Notes on a Minibinder for Peptide Deformylase

The feature to look at first on this target is a phenylalanine in an exposed loop, close to an acidic helix. It offers a binder a broad, greasy, aromatic face, with charged and polar groups within reach. The target is peptide deformylase from Alphaproteobacteria, the enzyme that removes the formyl group from the start of newly made bacterial proteins. Computation, not measurement, is the source of every structure and every outcome in these notes.

The target chain reads: MAILKIAKMGNEILKQVAEPVVDIAAENIAALAKDMKETLEDIGGNGLAAPQVHVSKRVVVYRITENQIPAGAQMRPLDWRVLVNPVVEPLTEEQNPIWERCLSVPGLHGEVPRFTKIQLRATELDGSEINITASGFHAMLLQHECDHLDGILYPMRMTDMSTLAFNSELGEKGFLIPRDSKEFSD

The starting binder, a minibinder of 69 residues, reads: SDEEEAEEEVRREVREALQQNDPRAALEVIRRMAPRFKGRAAWWLLMELLPLIVELEARQNGRGGDDDF

Computed backbone of the complex, before any changes:
Amino acid sequence: MAILKIAKMGNEILKQVAEPVVDIAAENIAALAKDMKETLEDIGGNGLAAPQVHVSKRVVVYRITENQIPAGAQMRPLDWRVLVNPVVEPLTEEQNPIWERCLSVPGLHGEVPRFTKIQLRATELDGSEINITASGFHAMLLQHECDHLDGILYPMRMTDMSTLAFNSELGEKGFLIPRDSKEFSD
Amino acid sequence: SDEEEAEEEVRREVREALQQNDPRAALEVIRRMAPRFKGRAAWWLLMELLPLIVELEARQNGRGGDDDF
Repeated sequence: MAILKIAKMGNEILKQVAEPVVDIAAENIAALAKDMKETLEDIGGNGLAAPQVHVSKRVVVYRITENQIPAGAQMRPLDWRVLVNPVVEPLTEEQNPIWERCLSVPGLHGEVPRFTKIQLRATELDGSEINITASGFHAMLLQHECDHLDGILYPMRMTDMSTLAFNSELGEKGFLIPRDSKEFSD
Repeated sequence: SDEEEAEEEVRREVREALQQNDPRAALEVIRRMAPRFKGRAAWWLLMELLPLIVELEARQNGRGGDDDF
């Protein structure tokens, strides 16, 4: 079991465009994905991109357990998924604001507009191609994680900066209260 | 340029708030000033300042400067 260190904002690797994976086996992507899943399980959260663990490759892991589904969301739990070289395209112009936090942006939360429906294409660890149509929280999570592959952290997507807040401010008079930690993306 | 002057103003105001041990005032500078900038370069300057602000807030609350994650 390997618990990897998380790269924090300010680290150059988070600003880079991650390199495509050319050969899943030769680049040992299965071992990387295993370590990323174990790291995410240890810390808690829904998703992790390889740049966040100091690997500049286009790999994302995620899952959504039943306890992590936001209240009122119309979705089922999703078991682990490893996405190699994912490409995201919006399927709608509609965007909804969602409270986000990020392991690489410690101590803060912010409200981010995200497309409500997307198409994602990727390669799985066995080399097969996958095509995902995602909406709602699932769509937001995928957009958040794939942004890391292009050197984008969620504050760069925010349009109402008054919602950027310390975790210690949440619940204080005059500040917005996130409804549930399940509404945030990691 | 006007953008360069604004960037220097943000840095100065954030630094001043941090020197006063007031990380909430420093974050308020970010909230207020960030919409005045355009382009990726301005955003990366803010991302350089946020770690300093968060670190001071954590220390001021007696957590010893360790990551609270």

That phenylalanine is F166 of the target. In the starting model, four binder residues meet it: R24 and L27 from helix 2, and I53 and E57 from helix 3. R24 also pairs its positive charge with target E172, and E57 hydrogen-bonds to target S168. Further along helix 2, binder R31 lies against target M161 and S162, hydrogen-bonds to the backbone of target L164 and forms a salt bridge with target E169, while binder A34 and P35 also touch M161. Helix 3 covers the rest of the site. Its W43 meets target M156, M47 meets M9, L153 and P155, L50 meets M9, L108 and L164, P51 meets M9, and V54 meets L108. Binder R40 hydrogen-bonds to the backbone of target K15, and F69, at the very end of the binder, rests on target P106. So the site is mostly greasy, with charge around its rim. Each mutant below changes one binder residue in the best design so far, and it is worth guessing the result from the chemistry before reading on.

F69A vs. the best design so far: predicted equivalent. The replacement cuts the terminal phenylalanine down to a methyl group, so the starting design stays in place. Before the change, binder F69 sits against target P106; afterwards, A69 has no lasting contact with the target. In the new model binder V54, on helix 3, touches P106 instead. That may be why losing the ring costs so little, though it is only an inference.

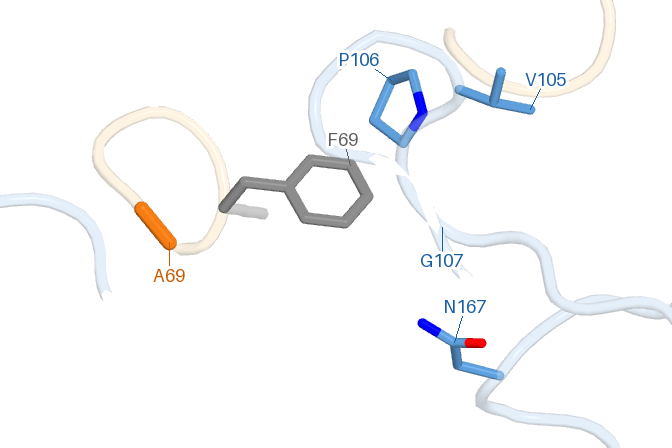
Close-up of F69A, with the old side chain in gray, the new one in orange and target residues V105, P106, G107 and N167 in blue. In every panel, a dashed line is a polar contact in that particular model; the text goes by what most predictions agree on, which may be fewer bonds.

Here's my read on I30K: probably a loss in affinity, and the prediction makes it a large one. Binder I30 is on helix 2, where it makes only light contact with target M161 and L164. With lysine there, the model no longer settles on a trustworthy placement of the binder, so there are no new contacts to read. A likely reason is that a charged side chain is poorly suited to greasy surroundings. The mutant is dropped.

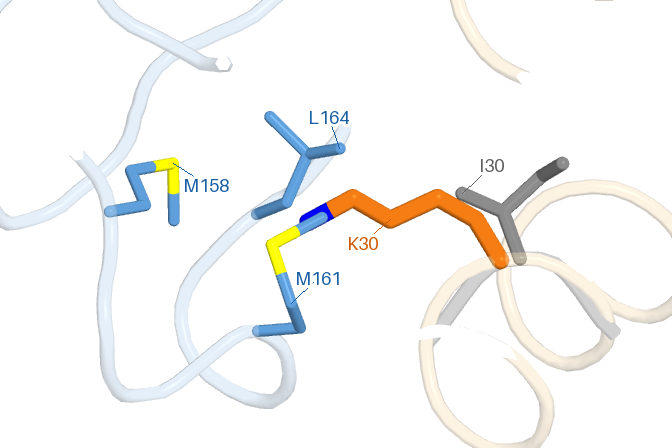
Close-up of I30K, with the variant laid onto the earlier design's pose and target residues M158, M161 and L164 drawn.

If E13Q is introduced into the binder, binding to the target is expected to stay about the same. Position 13 is on helix 1, and neither the glutamate nor the glutamine has a steady contact with the target. The replacement removes a negative charge while keeping the size nearly constant. Binder V54 gains a contact with target P106 in this model, but no clear change in predicted binding comes with it. The starting design remains the one to build on.

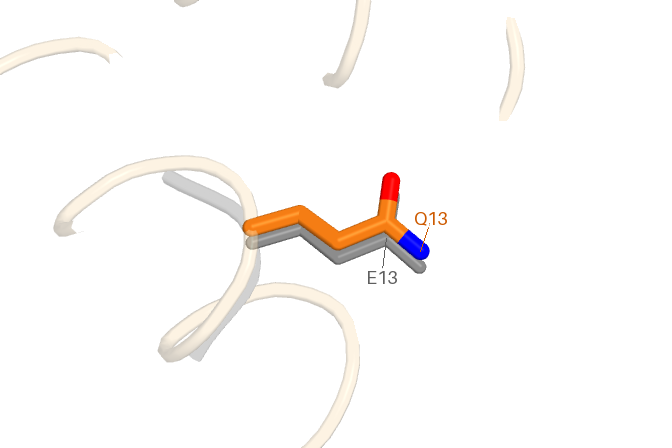
Close-up of E13Q, where no target residue is close enough to be drawn.

Engineered into the best design so far, the W43F replacement is predicted to loosen binding to the target. Binder W43 is on helix 3 and lies against target M156. F43 still reaches the same methionine, so the listed contacts do not separate the two. Both side chains are aromatic, but phenylalanine is smaller, and the inference is that it covers less of the greasy surface here. Tryptophan is kept.

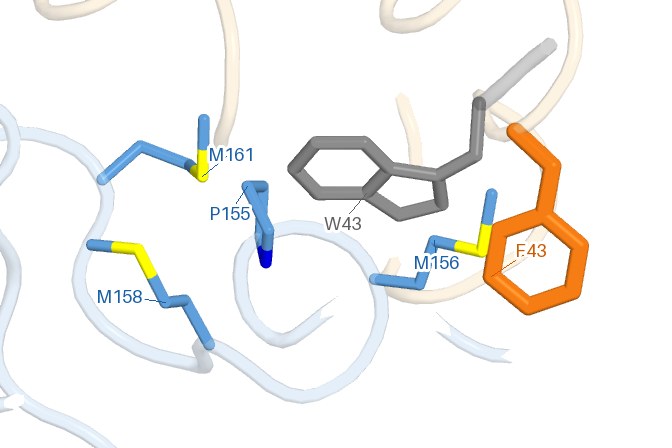
Close-up of W43F, with target residues P155, M156, M158 and M161 drawn.

The F69R form of the binder is predicted to grip the target just as tightly. This returns to the binder's last residue, now trading the aromatic ring for a long, positively charged chain. The contact between F69 and target P106 disappears, and R69 finds no steady partner of its own. Elsewhere, binder R24 gains a hydrogen bond to target S168, and V54 again touches P106. With alanine and arginine both coming out level with phenylalanine, the side chain at this end seems to matter little. The best design does not change.

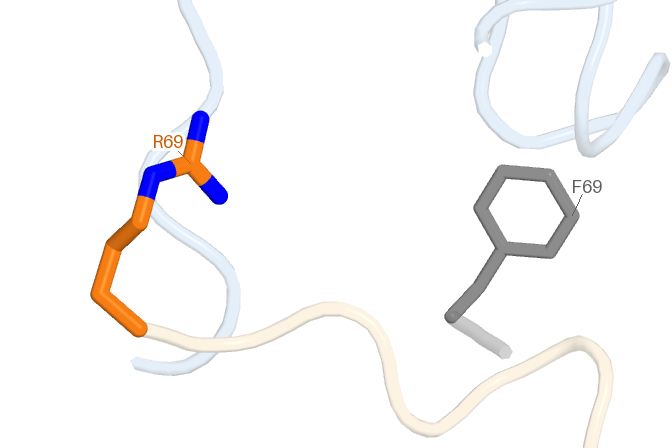
Close-up of F69R, with the old binder laid onto the new pose and no target residue close enough to be drawn.

L27H vs. the best design so far: predicted much weaker. Binder L27 is on helix 2 and packs against target L164, A165 and F166, close to the center of the greasy patch. Once histidine replaces it, the modelled complex loses its confident arrangement, and nothing can be said about what H27 touches. The probable cause is polarity, since histidine is a poorer match than leucine for such a greasy neighborhood. Leucine stays.

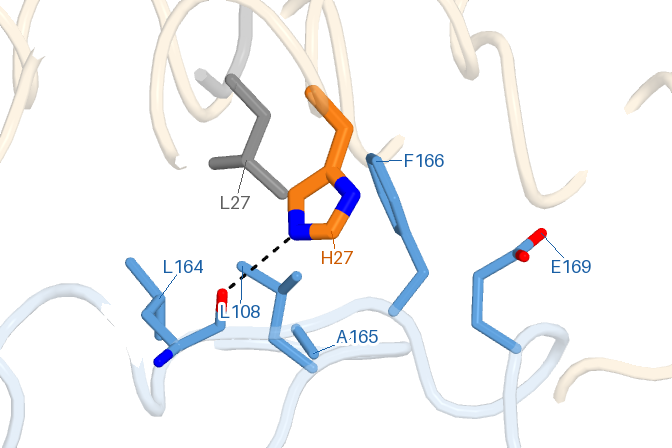
Close-up of L27H, with target residues L108, L164, A165, F166 and E169 drawn.

Here's my read on R40L: probably no real difference in predicted affinity. Binder R40 is on helix 3, where its side chain hydrogen-bonds to the backbone of target K15. Leucine cannot make that bond, and L40 has no steady contact with the target. The model does show binder V54 reaching target P106, which might offset part of the loss. At this stage, then, the hydrogen bond to K15 does not appear to carry much of the predicted binding. The starting design still leads, with its arginine.

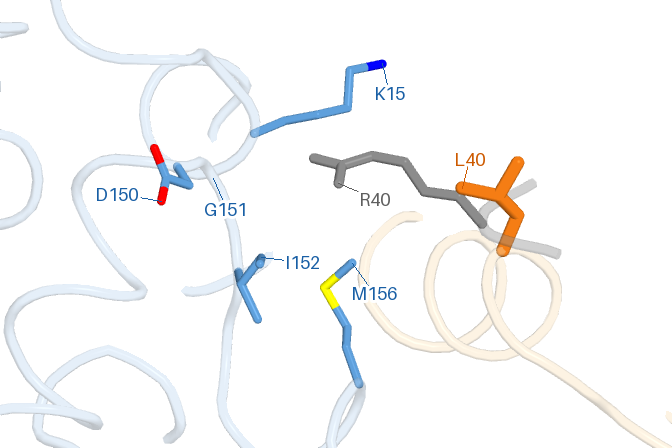
Close-up of R40L, with target residues K15, D150, G151, I152 and M156 drawn.

If M47F is introduced into the binder, binding to the target is expected to improve. Binder M47 is on helix 3, packed against target M9, L153 and P155. F47 keeps all three contacts and adds target M156. Nearby, binder R40 gains a hydrogen bond to the backbone of target D150 and touches G151, while binder L50 gives up its contact with L164. A flat aromatic ring plausibly suits this cluster of methionine, leucine and proline better than a flexible methionine does. M47F is carried forward and becomes the best design so far.

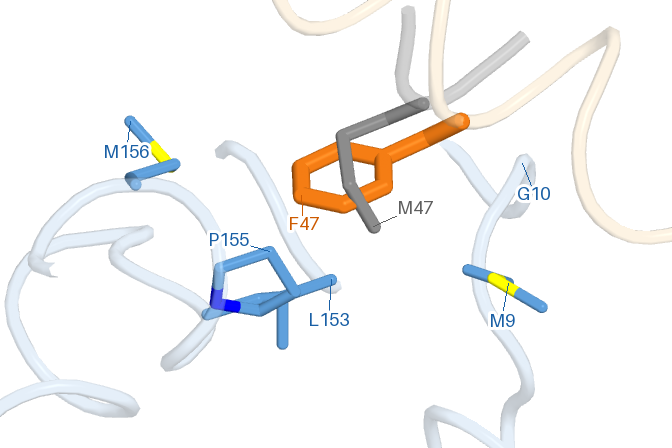
Close-up of M47F, with target residues M9, G10, L153, P155 and M156 drawn.

Engineered into the best design so far, the P51Y replacement is predicted to tighten binding to the target. Position 51 is one helical turn beyond F47 on binder helix 3. There P51 touches only target M9, whereas Y51 reaches K8, M9 and P106. Binder V54 gains a contact with M9 as well. Binder R40 loses its hydrogen bond to the K15 backbone and its packing on G151, yet the overall prediction still improves. The simplest inference is size: the larger aromatic side chain covers more of the target than proline can. P51Y joins M47F in the best design so far.

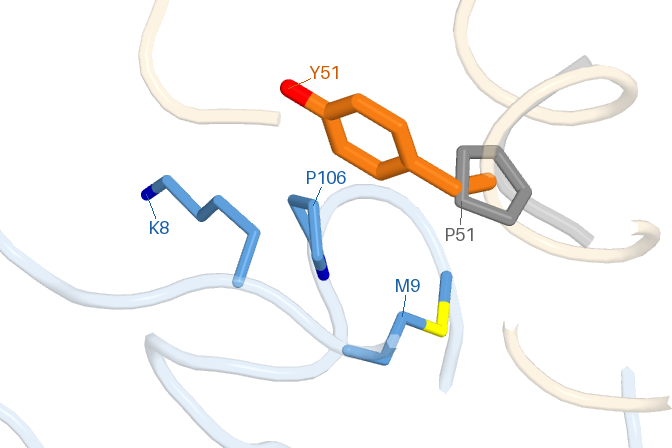
Close-up of P51Y, with target residues K8, M9 and P106 drawn.

The D67L form of the binder is predicted to grip the target just as tightly. Binder D67 is in the loop at the end of the chain and has no steady contact with the target. L67 packs on target P106, and its backbone hydrogen-bonds to target K8. The neighboring F69 now packs on target I6, with backbone hydrogen bonds to I6 and K8. That is a good deal of new contact for no predicted gain, and the contacts do not explain why. The aspartate stays.

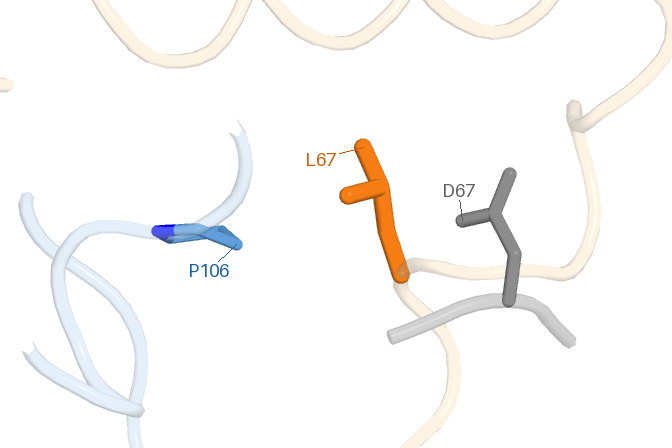
Close-up of D67L, with the old binder laid onto the new pose and target residue P106 drawn.

R31F vs. the best design so far: predicted weaker. Binder R31, on helix 2, packs on target M161 and S162 and hydrogen-bonds to the backbone of L164. F31 packs on all three of those residues but cannot make the hydrogen bond. The neighbors shift too: binder P23 gains F166 and V54 gains P106, while R24 loses its packing on E169, and A34 and P35 both lose M161. The lost hydrogen bond probably contributes to the result, though its share cannot be separated from the other losses. Arginine is retained.

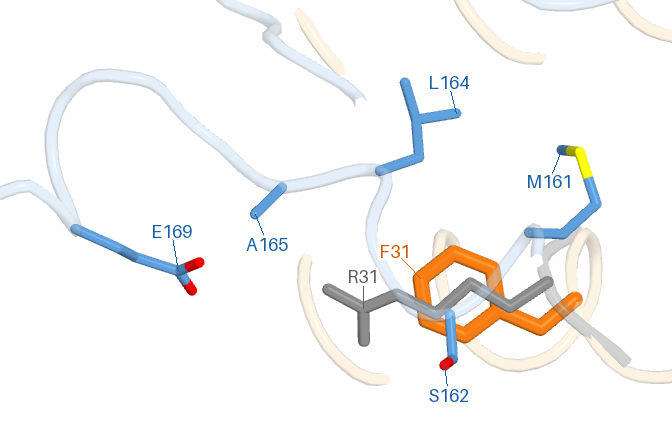
Close-up of R31F, with target residues M161, S162, L164, A165 and E169 drawn.

Here's my read on R15E: probably no real difference in predicted affinity. Binder R15 is on helix 1, and the replacement reverses its charge from positive to negative. Neither side chain has a steady contact with the target, which fits the flat result. The best design so far is unchanged.

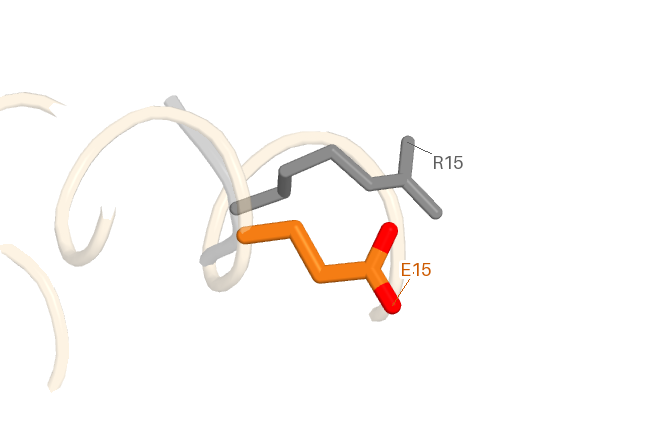
Close-up of R15E, where no target residue is close enough to be drawn.

If R11K is introduced into the binder, binding to the target is expected to stay about the same. This is a mild replacement, also on helix 1, that keeps the positive charge. Neither R11 nor K11 meets the target steadily, so a level prediction is unsurprising. The arginine remains.

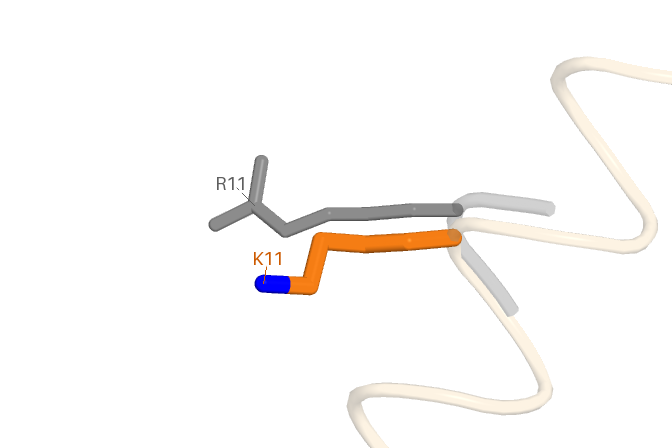
Close-up of R11K, where no target residue is close enough to be drawn.

Engineered into the best design so far, the L50K replacement is predicted to loosen binding to the target by a wide margin. Binder L50 is on helix 3 and packs against target M9 and L164. With lysine in its place, the model has no dependable pose to offer, so the fate of those contacts is unknown. The likely problem is a positive charge placed among greasy side chains. The mutant is set aside.

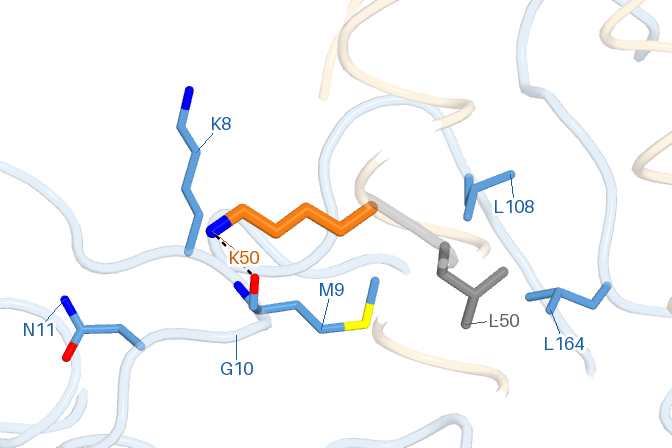
Close-up of L50K, with target residues K8, M9, G10, N11, L108 and L164 drawn.

The W44D form of the binder is predicted to grip the target just as tightly. Binder W44 is on helix 3, next to W43, and rests on target K15. D44 still touches K15 and adds a salt bridge to it, as opposite charges allow. One reading is that the new charge pairing roughly makes up for the lost aromatic surface. The tryptophan is kept.

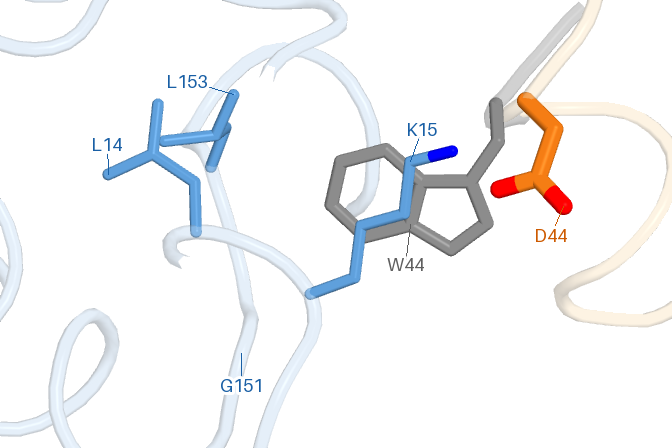
Close-up of W44D, with target residues L14, K15, G151 and L153 drawn.

The overall best is therefore the starting design with two replacements, M47F and P51Y, and it is predicted to bind far better than the start. Its modelled interface is confident, and its sequence reads: SDEEEAEEEVRREVREALQQNDPRAALEVIRRMAPRFKGRAAWWLLFELLYLIVELEARQNGRGGDDDF

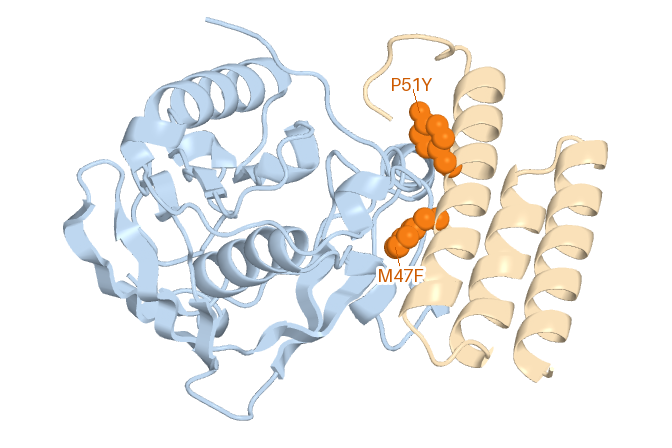
The whole final complex, with the target in pale blue, the binder in pale orange and the side chains that differ from the start shown as orange spheres.

What does this target want from a binder? The predictions favor a greasy core on helices 2 and 3. Position 27 needs leucine or something close to it, facing target L164, A165 and F166, and position 50 needs a similar side chain against M9 and L164. Position 30 also favors a greasy residue, even though it touches the target only lightly. Polar or charged replacements at these three positions, histidine at 27 and lysine at 30 and 50, give the largest predicted losses.

Large aromatic side chains suit helix 3. Phenylalanine at 47 is favored over methionine beside target M9, L153, P155 and M156, and tyrosine at 51 is favored over proline beside K8, M9 and P106, though that second comparison was made only with F47 already present. At 43, tryptophan is favored over phenylalanine, so being aromatic is not enough; size seems to count as well.

Around the rim, arginine at 31 is worth keeping for its hydrogen bond to the L164 backbone, and phenylalanine is a poor substitute. Position 40 is less certain: leucine does as well as arginine in the starting design, but it was not tried after F47 and Y51 changed the arginine's surroundings. Position 44 accepts either tryptophan or aspartate opposite target K15.

The replacements tried at 11, 13 and 15 on helix 1, and at 67 and 69 in the end loop, make little predicted difference. Those positions look free to serve other needs, such as solubility. The broader lesson is to avoid putting charge into the greasy core, and not to assume that more contacts mean tighter binding, since D67L adds several with no predicted benefit.